Designing an antibody against a MoaD/ThiS family protein

An aspartate sits in a loop of our target, a MoaD/ThiS family protein from the TACK group of archaea, and both chains of the starting antibody Fv form hydrogen bonds to it. All structures and outcomes here are predictions from a model, and none has been checked at the bench.

Target sequence: MICVDVRIIGLRRVSEKELYKICVESYNTVSDVIKIIESKLGYRFNLDEIMIVCNDKQVYVEETLPSSCENLVIFPLALGG

Starting design: VH: EVKLVESEGGLVQPGSSMKFSCTASGFSIKNDAMAWVRQVPGKGLEWVANINPKGSTTDYLDSLKSRFIISRDNAKNILYLQMSSLKSEDTATYYCARSLGGIGFSYWGQGTTLTVSS VL: DIVMTQSQKFMSTSVGDRVSVTCKASQNIGIFVAWYQQKPGQSPKALIYSASYRASGVPDRFTGSGSGTDFTLTINNVQSEDLAYFCQQPSRKTYTFGGGTKLEIK

Predicted starting complex, target first:
């Protein structure tokens, strides 16, 4: 079981100070964590408009969640950066 | 430990060519966007070029794109900057950097100094 | 190009002080600003992304704030080292950096 602290930056309806502790199995993907967050928020991310970062490194939704990932951050993309 | 180490710089004459390599250790660059940024004496920091994880998309400071080529070898974990027709205004410390796309540069190499002088 | 202006090139301060470094963008950039620290003779190190998010391993005495055109890096408990701080808009080509603010410790 891997637990991560999830933080969302720049989403109008979510405080940047809110931390969501999510625990999943070691075989779960970043997508699985995103789906849990979407359920908690009642909100669906547009994956083309966000960047997902784990410990200062970009991760992709299809990847298995790294066991070393203590902090997962969802950043908005402004200009397709 | 994560490290980015640029190849040795130097003193070259105007019109010369030079190629920098940047060797990554402690992580694989294959899934990262990468960049070159230079620090020009008296002018500060200036973005040079970006390259996507696969190496299929590059972009450059417009004034440099006819003379500079960014490339990568993911199997060797190396980023490159090929520079040609060098001018005195290219004198700078060059950094390779791991990019978070439109968010910022998450990690910077040690830097390597190029001096272009007659 | 979006111009990033750090109007104070030098700021005098003392160890233990609280200092605010400012940065102004030439147009509205939302929260899309990054801050970097550079020690003499060293490469830049990421401090803040997206105006307020501290990069991994950055102590909480560094805080970022602002949106739109005006951004602030606040440094509590200033240390004894002679350091420079740069802002950057990282989202629009040419990903422009501010000119930097150097703290002069007395």
């Amino acid at each position: 079981m891997i637990c991560v602290d999830v933080r969302i930056i720049g989403l109008r309806r979510v405080s940047e100070k809110e931390l969501y502790k999510i625990c999943v199995e070691s075989y779960n993907t970043v997508s699985d964590v995103i789906k849990i967050i979407e359920s908690k928020l009642g909100y669906r991310f547009n994956l083309d408009e966000i960047m997902i970062v784990c410990n200062d490194k970009q991760v992709y939704v299809e990847e298995t969640l790294p066991s070393s990932c203590e902090n997962l951050v969802i950043f908005p993309l402004a200009l397709g950066g | 430990e994560v490290k980015l180490v640029e190849s040795e710089g130097g003193l070259v004459q105007p019109g010369s060519s030079m190629k920098f390599s940047c060797t990554a250790s402690g992580f694989s660059i294959k899934n990262d966007a990468m960049a070159w940024v230079r620090q020009v004496p008296g002018k500060g920091l200036e973005w040079v070029a970006n390259i996507n994880p696969k190496g299929s998309t590059t972009d450059y400071l417009d004034s440099l794109k006819s003379r500079f080529i960014i490339s990568r070898d993911n199997a060797k974990n190396i980023l490159y900057l090929q520079m040609s027709s060098l001018k005195s205004e290219d004198t700078a410390t060059y950094y390779c950097a791991r990019s978070l796309g439109g968010i910022g540069f998450s990690y910077w190499g040690q830097g390597t100094t190029l001096t272009v002088s007659s | 190009d979006i111009v990033m202006t750090q109007s104070q090139k030098f700021m005098s301060t003392s160890v233990g002080d609280r200092v605010s470094v400012t940065c102004k963008a030439s147009q509205n950039i939302g929260i899309f600003v990054a801050w970097y620290q550079q020690k003499p003779g060293q490469s830049p190190k990421a401090l803040i992304y997206s105006a307020s998010y501290r990069a991994s391993g950055v102590p909480d005495r560094f805080t970022g704030s602002g949106s739109g055109t005006d951004f602030t890096l606040t440094i509590n408990n200033v240390q004894s080292e002679d350091l420079a701080y740069f802002c950057q808009q990282p989202s629009r080509k040419t990903y422009t950096f501010g000119g930097g603010t150097k703290l002069e410790i007395k």

Numbering runs sequentially along each chain, without an antibody numbering scheme. Binder residues carry the label VH or VL, and unlabelled residues belong to the target.

That aspartate is D56, and its loop continues through K57, Q58 and Y60. The site also has a hydrophobic surface, formed by I9, M51, V53, F75 and P76 on strands and by L77 and A78 in a loop. Each candidate is made from the best design so far, the parent, and compared with it.

1. Problem: What does VH G101K do in CDR-H3? Solution: It is predicted to diminish binding sharply. The glycine only brushes M51 and G81, and the lysine version cannot be placed reliably on the target. Such faint contacts do not explain the loss.

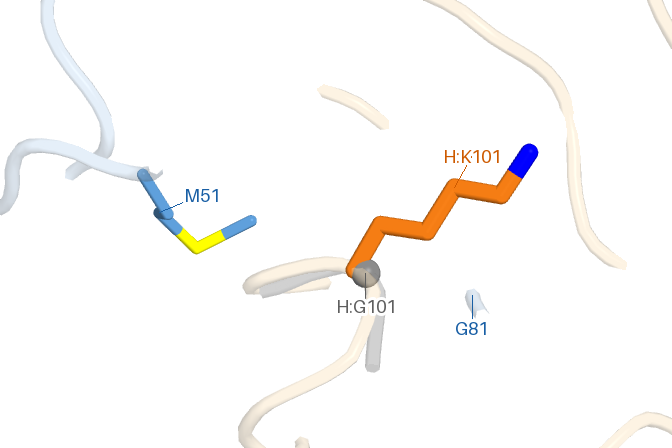
VH G101K near M51 and G81, with the old residue in gray, the new one in orange and target residues in blue. Here and below, any dashes link polar atoms that lie close in one sampled model; a bond that most other predictions lack is treated as absent in the text.

2. Problem: What about VH G101Q with VL F32I in CDR-L1? Solution: The predicted effect is negative. The glutamine grazes M51 and L77. The isoleucine keeps the phenylalanine's packing on P76 and A78 but loses L77, and VH S106 loses its hydrogen bond to the D56 backbone. Reduced hydrophobic coverage may contribute, though neither edit is isolated.

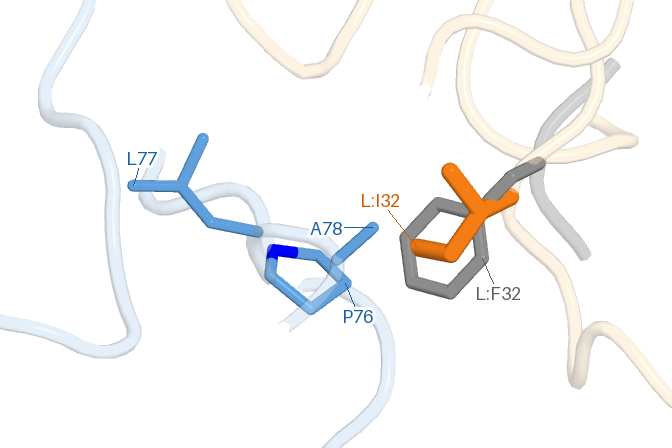
VL F32I beside P76, L77 and A78.

3. Problem: How do VL S50T in CDR-L2 and VL S91M in CDR-L3 fare? Solution: Together they are predicted to diminish binding greatly. In the parent, VL S50 rests against F75 and VL S91 skims A78 and L79. The candidate has no dependable binding position, perhaps because larger side chains crowd these spots.

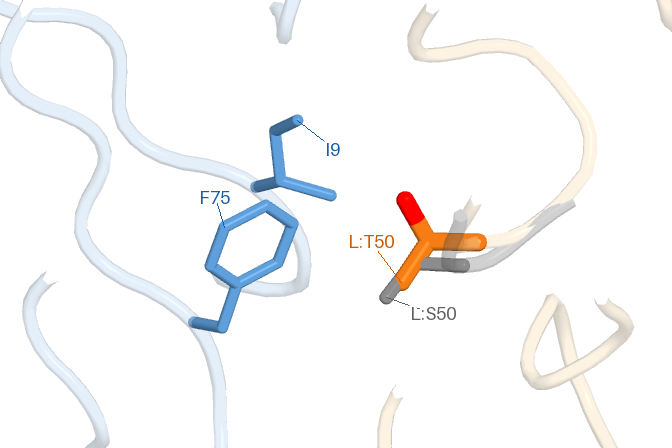
VL S50T with I9 and F75.

4. Problem: What happens with VH G102N in CDR-H3 and VL Y53E in CDR-L2? Solution: The predicted effect is strongly negative. The glycine hardly meets G81, whereas the tyrosine lies across R7, I9, V73 and F75. A carboxylate may suit that largely hydrophobic patch poorly, but the new complex is too uncertain to tell.

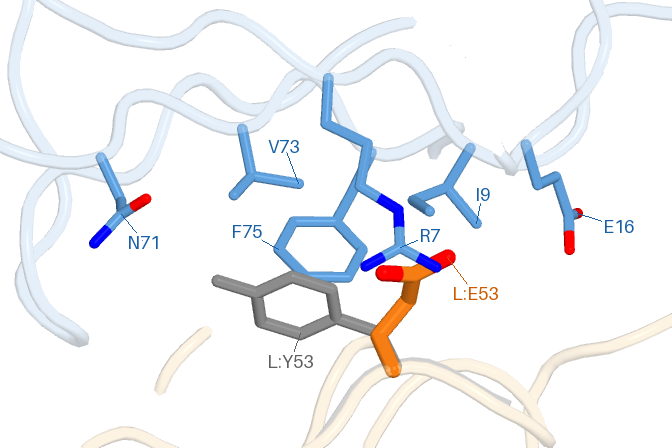
VL Y53E laid onto the parent's pose, among R7, I9, E16, N71, V73 and F75.

5. Problem: And VL Y53F, paired with VH R98H in CDR-H3? Solution: This pair is predicted to diminish binding. It removes the tyrosine's hydroxyl and the arginine that hydrogen-bonds to the D56 backbone. Histidine may be too short to make that bond, although no trustworthy structure emerges.

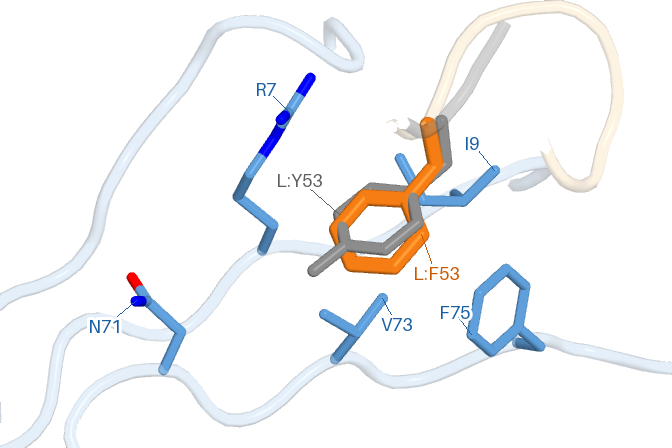
VL Y53F with R7, I9, N71, V73 and F75.

6. Problem: What does VL S91G do alone? Solution: Its predicted effect is strongly negative. The serine's marginal contact with A78 and L79 does not account for this, and the candidate's placement is unresolved. Glycine might loosen CDR-L3.

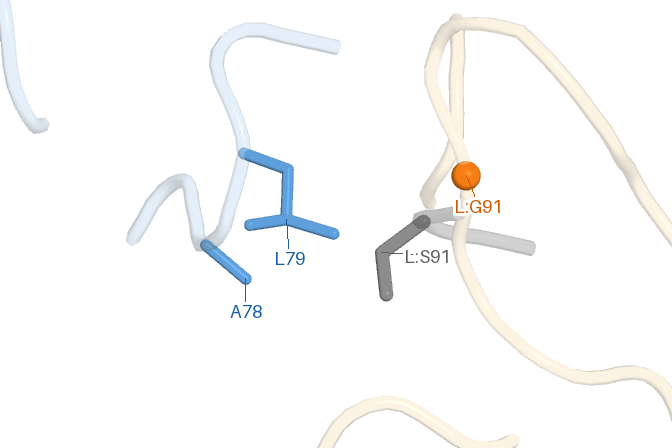
VL S91G laid onto the parent's pose, near A78 and L79.

7. Problem: What follows from VH S106T in CDR-H3 and VL S56R in CDR-L2? Solution: Binding is predicted to diminish steeply. Both serines engage D56: VH S106 bonds to its backbone, while VL S56 sits against it and bonds through its own backbone. Bulkier residues may disturb this close fit, but the new contacts cannot be read reliably.

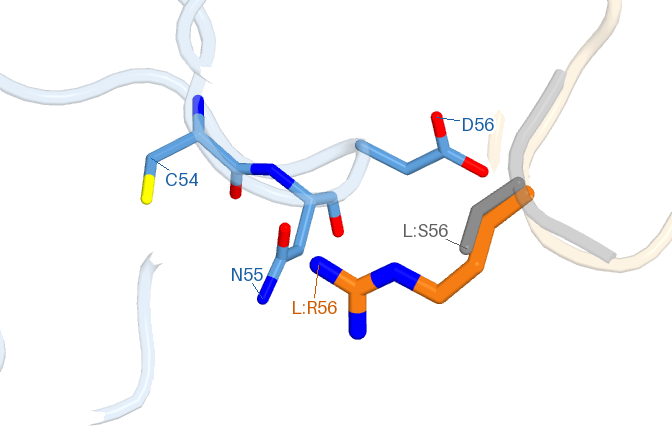
VL S56R laid onto the parent's pose, beside C54, N55 and D56.

8. Problem: How does VH I103V in CDR-H3 compare? Solution: The predicted effect is about neutral, so the parent stays. Valine retains the isoleucine's contact with F75 and adds M51, while VH D32 and VH R98 gain packing against K57. A slightly smaller aliphatic residue seems to be tolerated here.

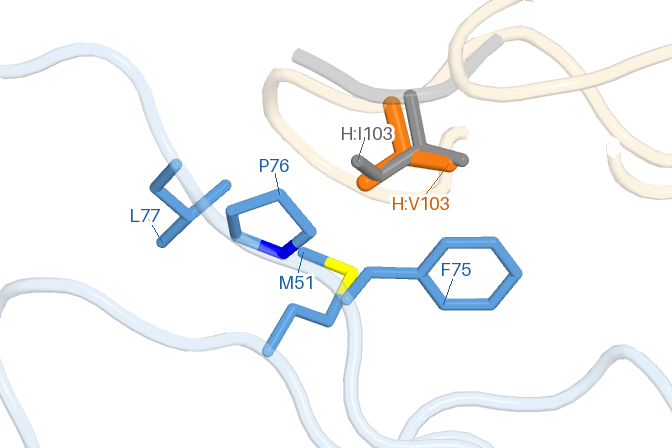
VH I103V among M51, F75, P76 and L77.

9. Problem: What if VL F32Y accompanies VL S91G? Solution: The predicted effect is negative, though less so than for VL S91G alone. Tyrosine preserves the ring that covers P76, L77 and A78 in the parent and adds a hydroxyl. It may soften the loss, but without a credible placement the reason is unknown.

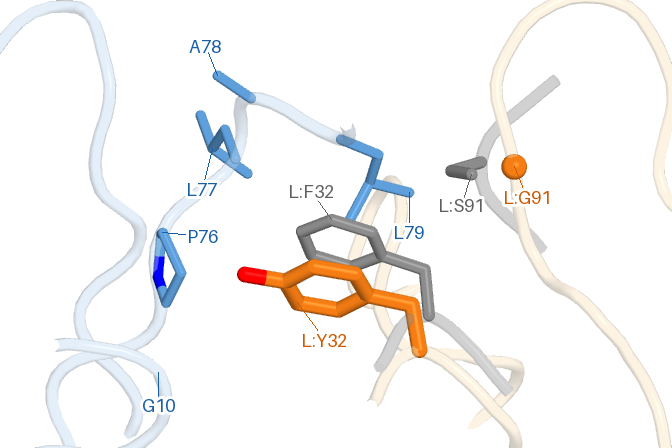
VL F32Y and VL S91G with G10, P76, L77, A78 and L79.

10. Problem: What comes of VH D32Y in CDR-H1 and VH P53S in CDR-H2? Solution: They are predicted to diminish binding severely. The aspartate forms a salt bridge with K57, which neutral tyrosine cannot reproduce. The proline just reaches Y60 and may stiffen its own loop. Either loss could matter, and the candidate's geometry remains uncertain.

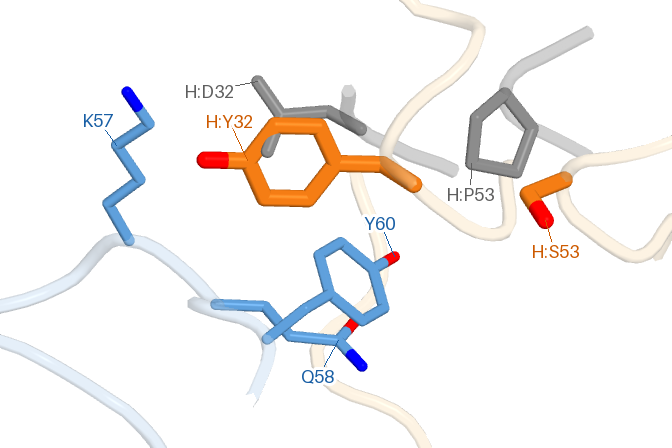
VH D32Y and VH P53S near K57, Q58 and Y60.

11. Problem: How about VH A33W in CDR-H1 with VH R98Y? Solution: The pair is predicted to boost binding, and this candidate becomes the parent. Where arginine bonded to the D56 backbone, tyrosine bonds to the Q58 backbone and lies against K57, whose long hydrocarbon stem is a good partner for a ring. Elsewhere, VH F27 gains packing on K57, VH I103 reaches L77 and VH Y107 bonds to the N55 backbone, while VL S56 loses its packing on D56. Neither alanine nor tryptophan at VH 33 touches the target steadily, but an indirect contribution is possible.

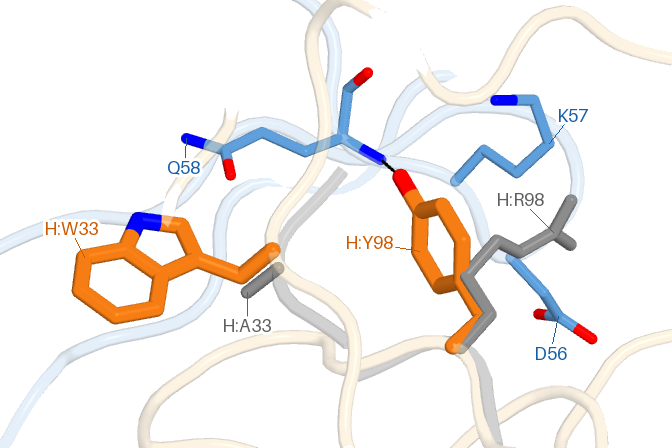
VH R98Y and VH A33W with D56, K57 and Q58.

12. Problem: What do VH F27H in CDR-H1 and VH I103T do to this parent? Solution: The predicted effect is strongly negative. Histidine still meets K57, but threonine gives up F75 and L77 for M51. VH L100 also loses Q58, and VH Y107 loses K57. A polar side chain plausibly matches the hydrophobic surface poorly, though the histidine may share responsibility.

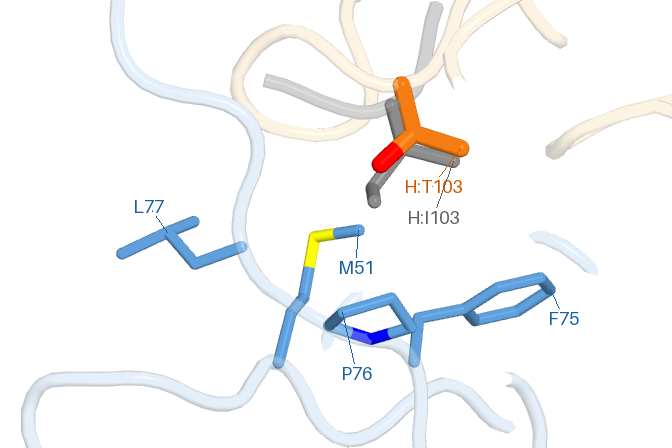
VH I103T among M51, F75, P76 and L77.

13. Problem: Where do VL I31L in CDR-L1 and VL S56E lead? Solution: They are predicted to diminish binding. The isoleucine's light contact with I9, G10 and P76 shrinks to G10 with leucine. Glutamate keeps the backbone hydrogen bond to D56, and both it and VL Y49 pack against that residue. However, it brings its own negative charge close to the aspartate's, a likely source of repulsion.

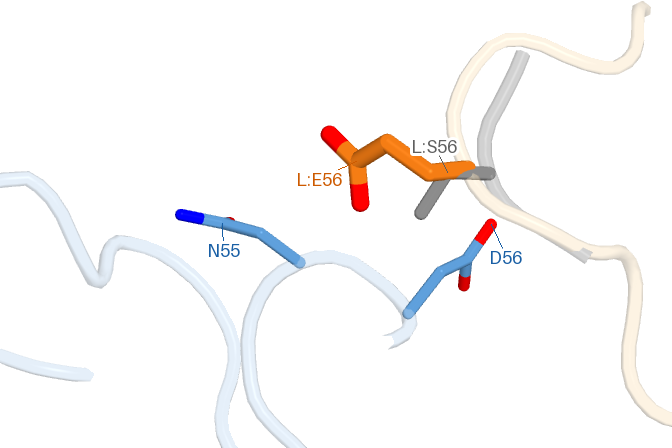
VL S56E beside N55 and D56.

14. Problem: What is the effect of VH S106Y? Solution: This edit alone is predicted to diminish binding sharply. The serine nestles against D56 and bonds to its backbone. With tyrosine the antibody finds no convincing position, which suggests there is little room for a ring.

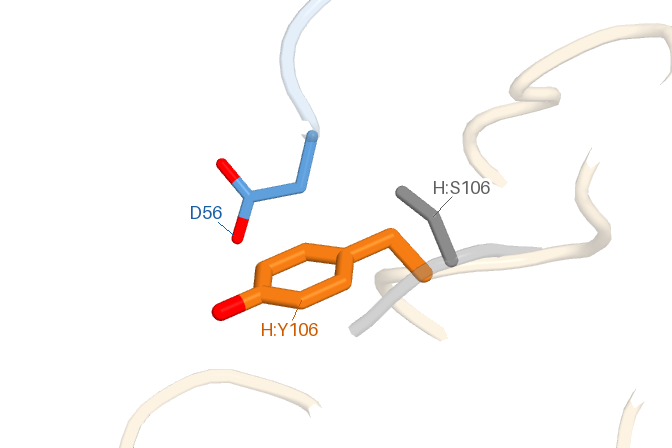
VH S106Y next to D56.

15. Problem: How does VH I103F fare? Solution: Its predicted effect is strongly negative. Phenylalanine holds F75 but loses L77. Although VL Y49 gains packing on D56, VH L100 loses Q58, VH Y107 loses K57 and VL F32 loses P76. The ring seems to unsettle the wider interface, so shape probably matters here as well as hydrophobicity.

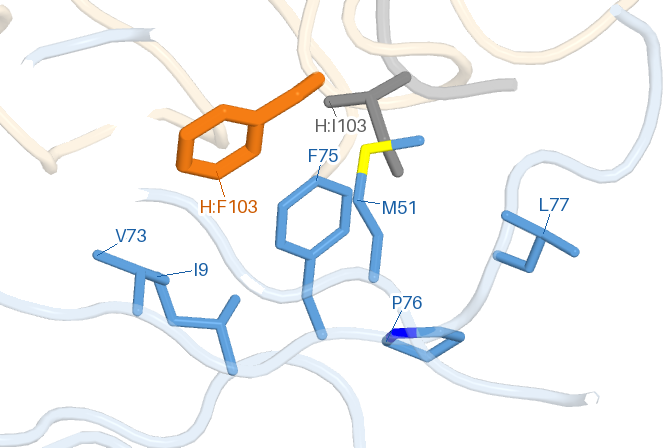
VH I103F with I9, M51, V73, F75, P76 and L77.

16. Problem: What happens with VL V33L in CDR-L1 and VL Y53A? Solution: The predicted effect is positive, and both edits enter the parent. Alanine keeps I9 and F75 while giving up the tyrosine's contacts with R7 and V73. The framework residue VL Y49 gains a hydrogen bond and packing with D56. The smaller side chain may let VL settle differently, but so might the leucine, although VL 33 has no stable target contact before or after.

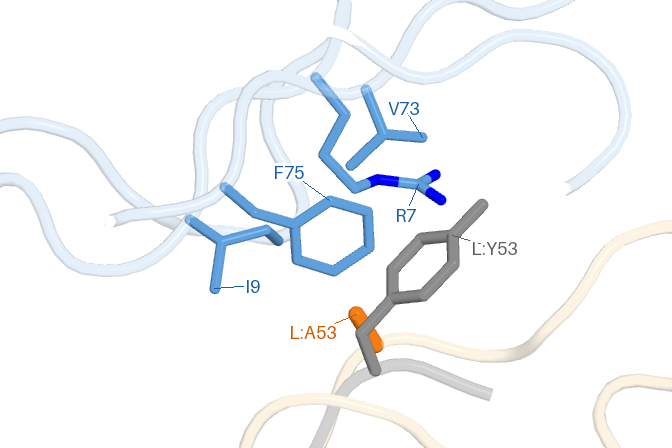
VL Y53A with R7, I9, V73 and F75.

17. Problem: What about VH L100K in CDR-H3 with VL I31V? Solution: Binding is predicted to diminish greatly. The leucine spans M51, V53, D56, K57 and Q58, whereas the isoleucine merely grazes G10 and P76. Putting a positive charge in that partly hydrophobic spot beside K57 is the likelier cause, but the edits come together and the new arrangement is uncertain.

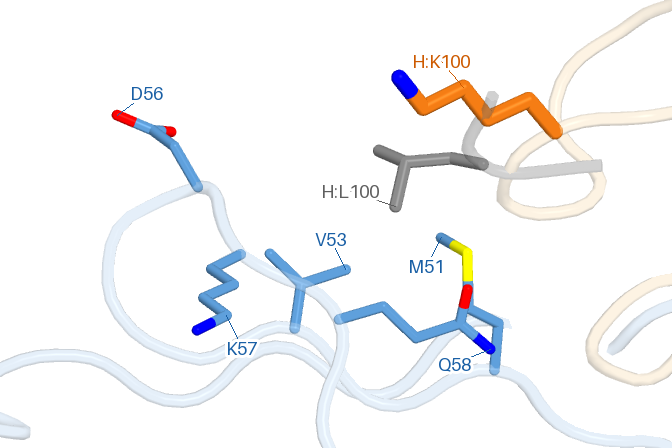
VH L100K among M51, V53, D56, K57 and Q58.

18. Problem: What does VH G101K do in the present parent? Solution: Here it is predicted to boost binding, and it is kept. Glycine brushes M51 and L77, and lysine adds only a faint touch of G81, so the contacts do not explain the gain. The same edit is strongly unfavorable in candidate 1, which suggests that its effect depends on the edits adopted since.

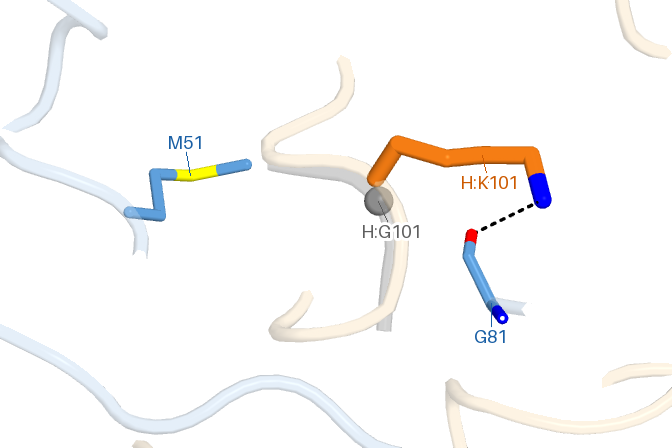
VH G101K near M51 and G81.

Candidate 18 is the best design overall and is predicted to bind far better than the start. It carries VH A33W, VH R98Y, VH G101K, VL V33L and VL Y53A, and its interface is modelled with confidence.

Final design: VH: EVKLVESEGGLVQPGSSMKFSCTASGFSIKNDWMAWVRQVPGKGLEWVANINPKGSTTDYLDSLKSRFIISRDNAKNILYLQMSSLKSEDTATYYCAYSLKGIGFSYWGQGTTLTVSS VL: DIVMTQSQKFMSTSVGDRVSVTCKASQNIGIFLAWYQQKPGQSPKALIYSASARASGVPDRFTGSGSGTDFTLTINNVQSEDLAYFCQQPSRKTYTFGGGTKLEIK

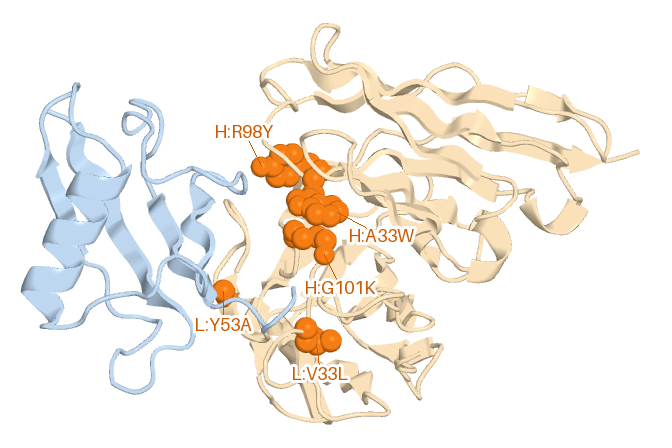
The final complex, with the target in pale blue, the binder in pale orange and side chains that differ from the start as orange spheres.

What does this target want? Around D56, the predictions favor uncharged hydrogen-bonding partners: small serines at VH 106 and VL 56, and tyrosines at VH 107 and VL 49. Further along the loop, they favor the rings of VH F27 and VH Y98 against K57, with polar VH N31 and VH D32 bonding to Y60.

On the hydrophobic surface, they favor medium-sized aliphatic residues, with VH L100 over M51 and V53, and VH I103 over F75 and L77. Aromatic VL F32 covers P76 to A78, small VL S50 and VL A53 fit against F75, and VL S52 bonds to E16 nearby.

The predictions argue against large rings at VH 103 or VH 106 and against glycine at VL 91. Less firmly, because the evidence comes from paired edits, they discourage a charge at VH 100, VL 53 or VL 56 and a polar residue at VH 103. They favor lysine at VH 101 only in the parent that already carries the other retained edits.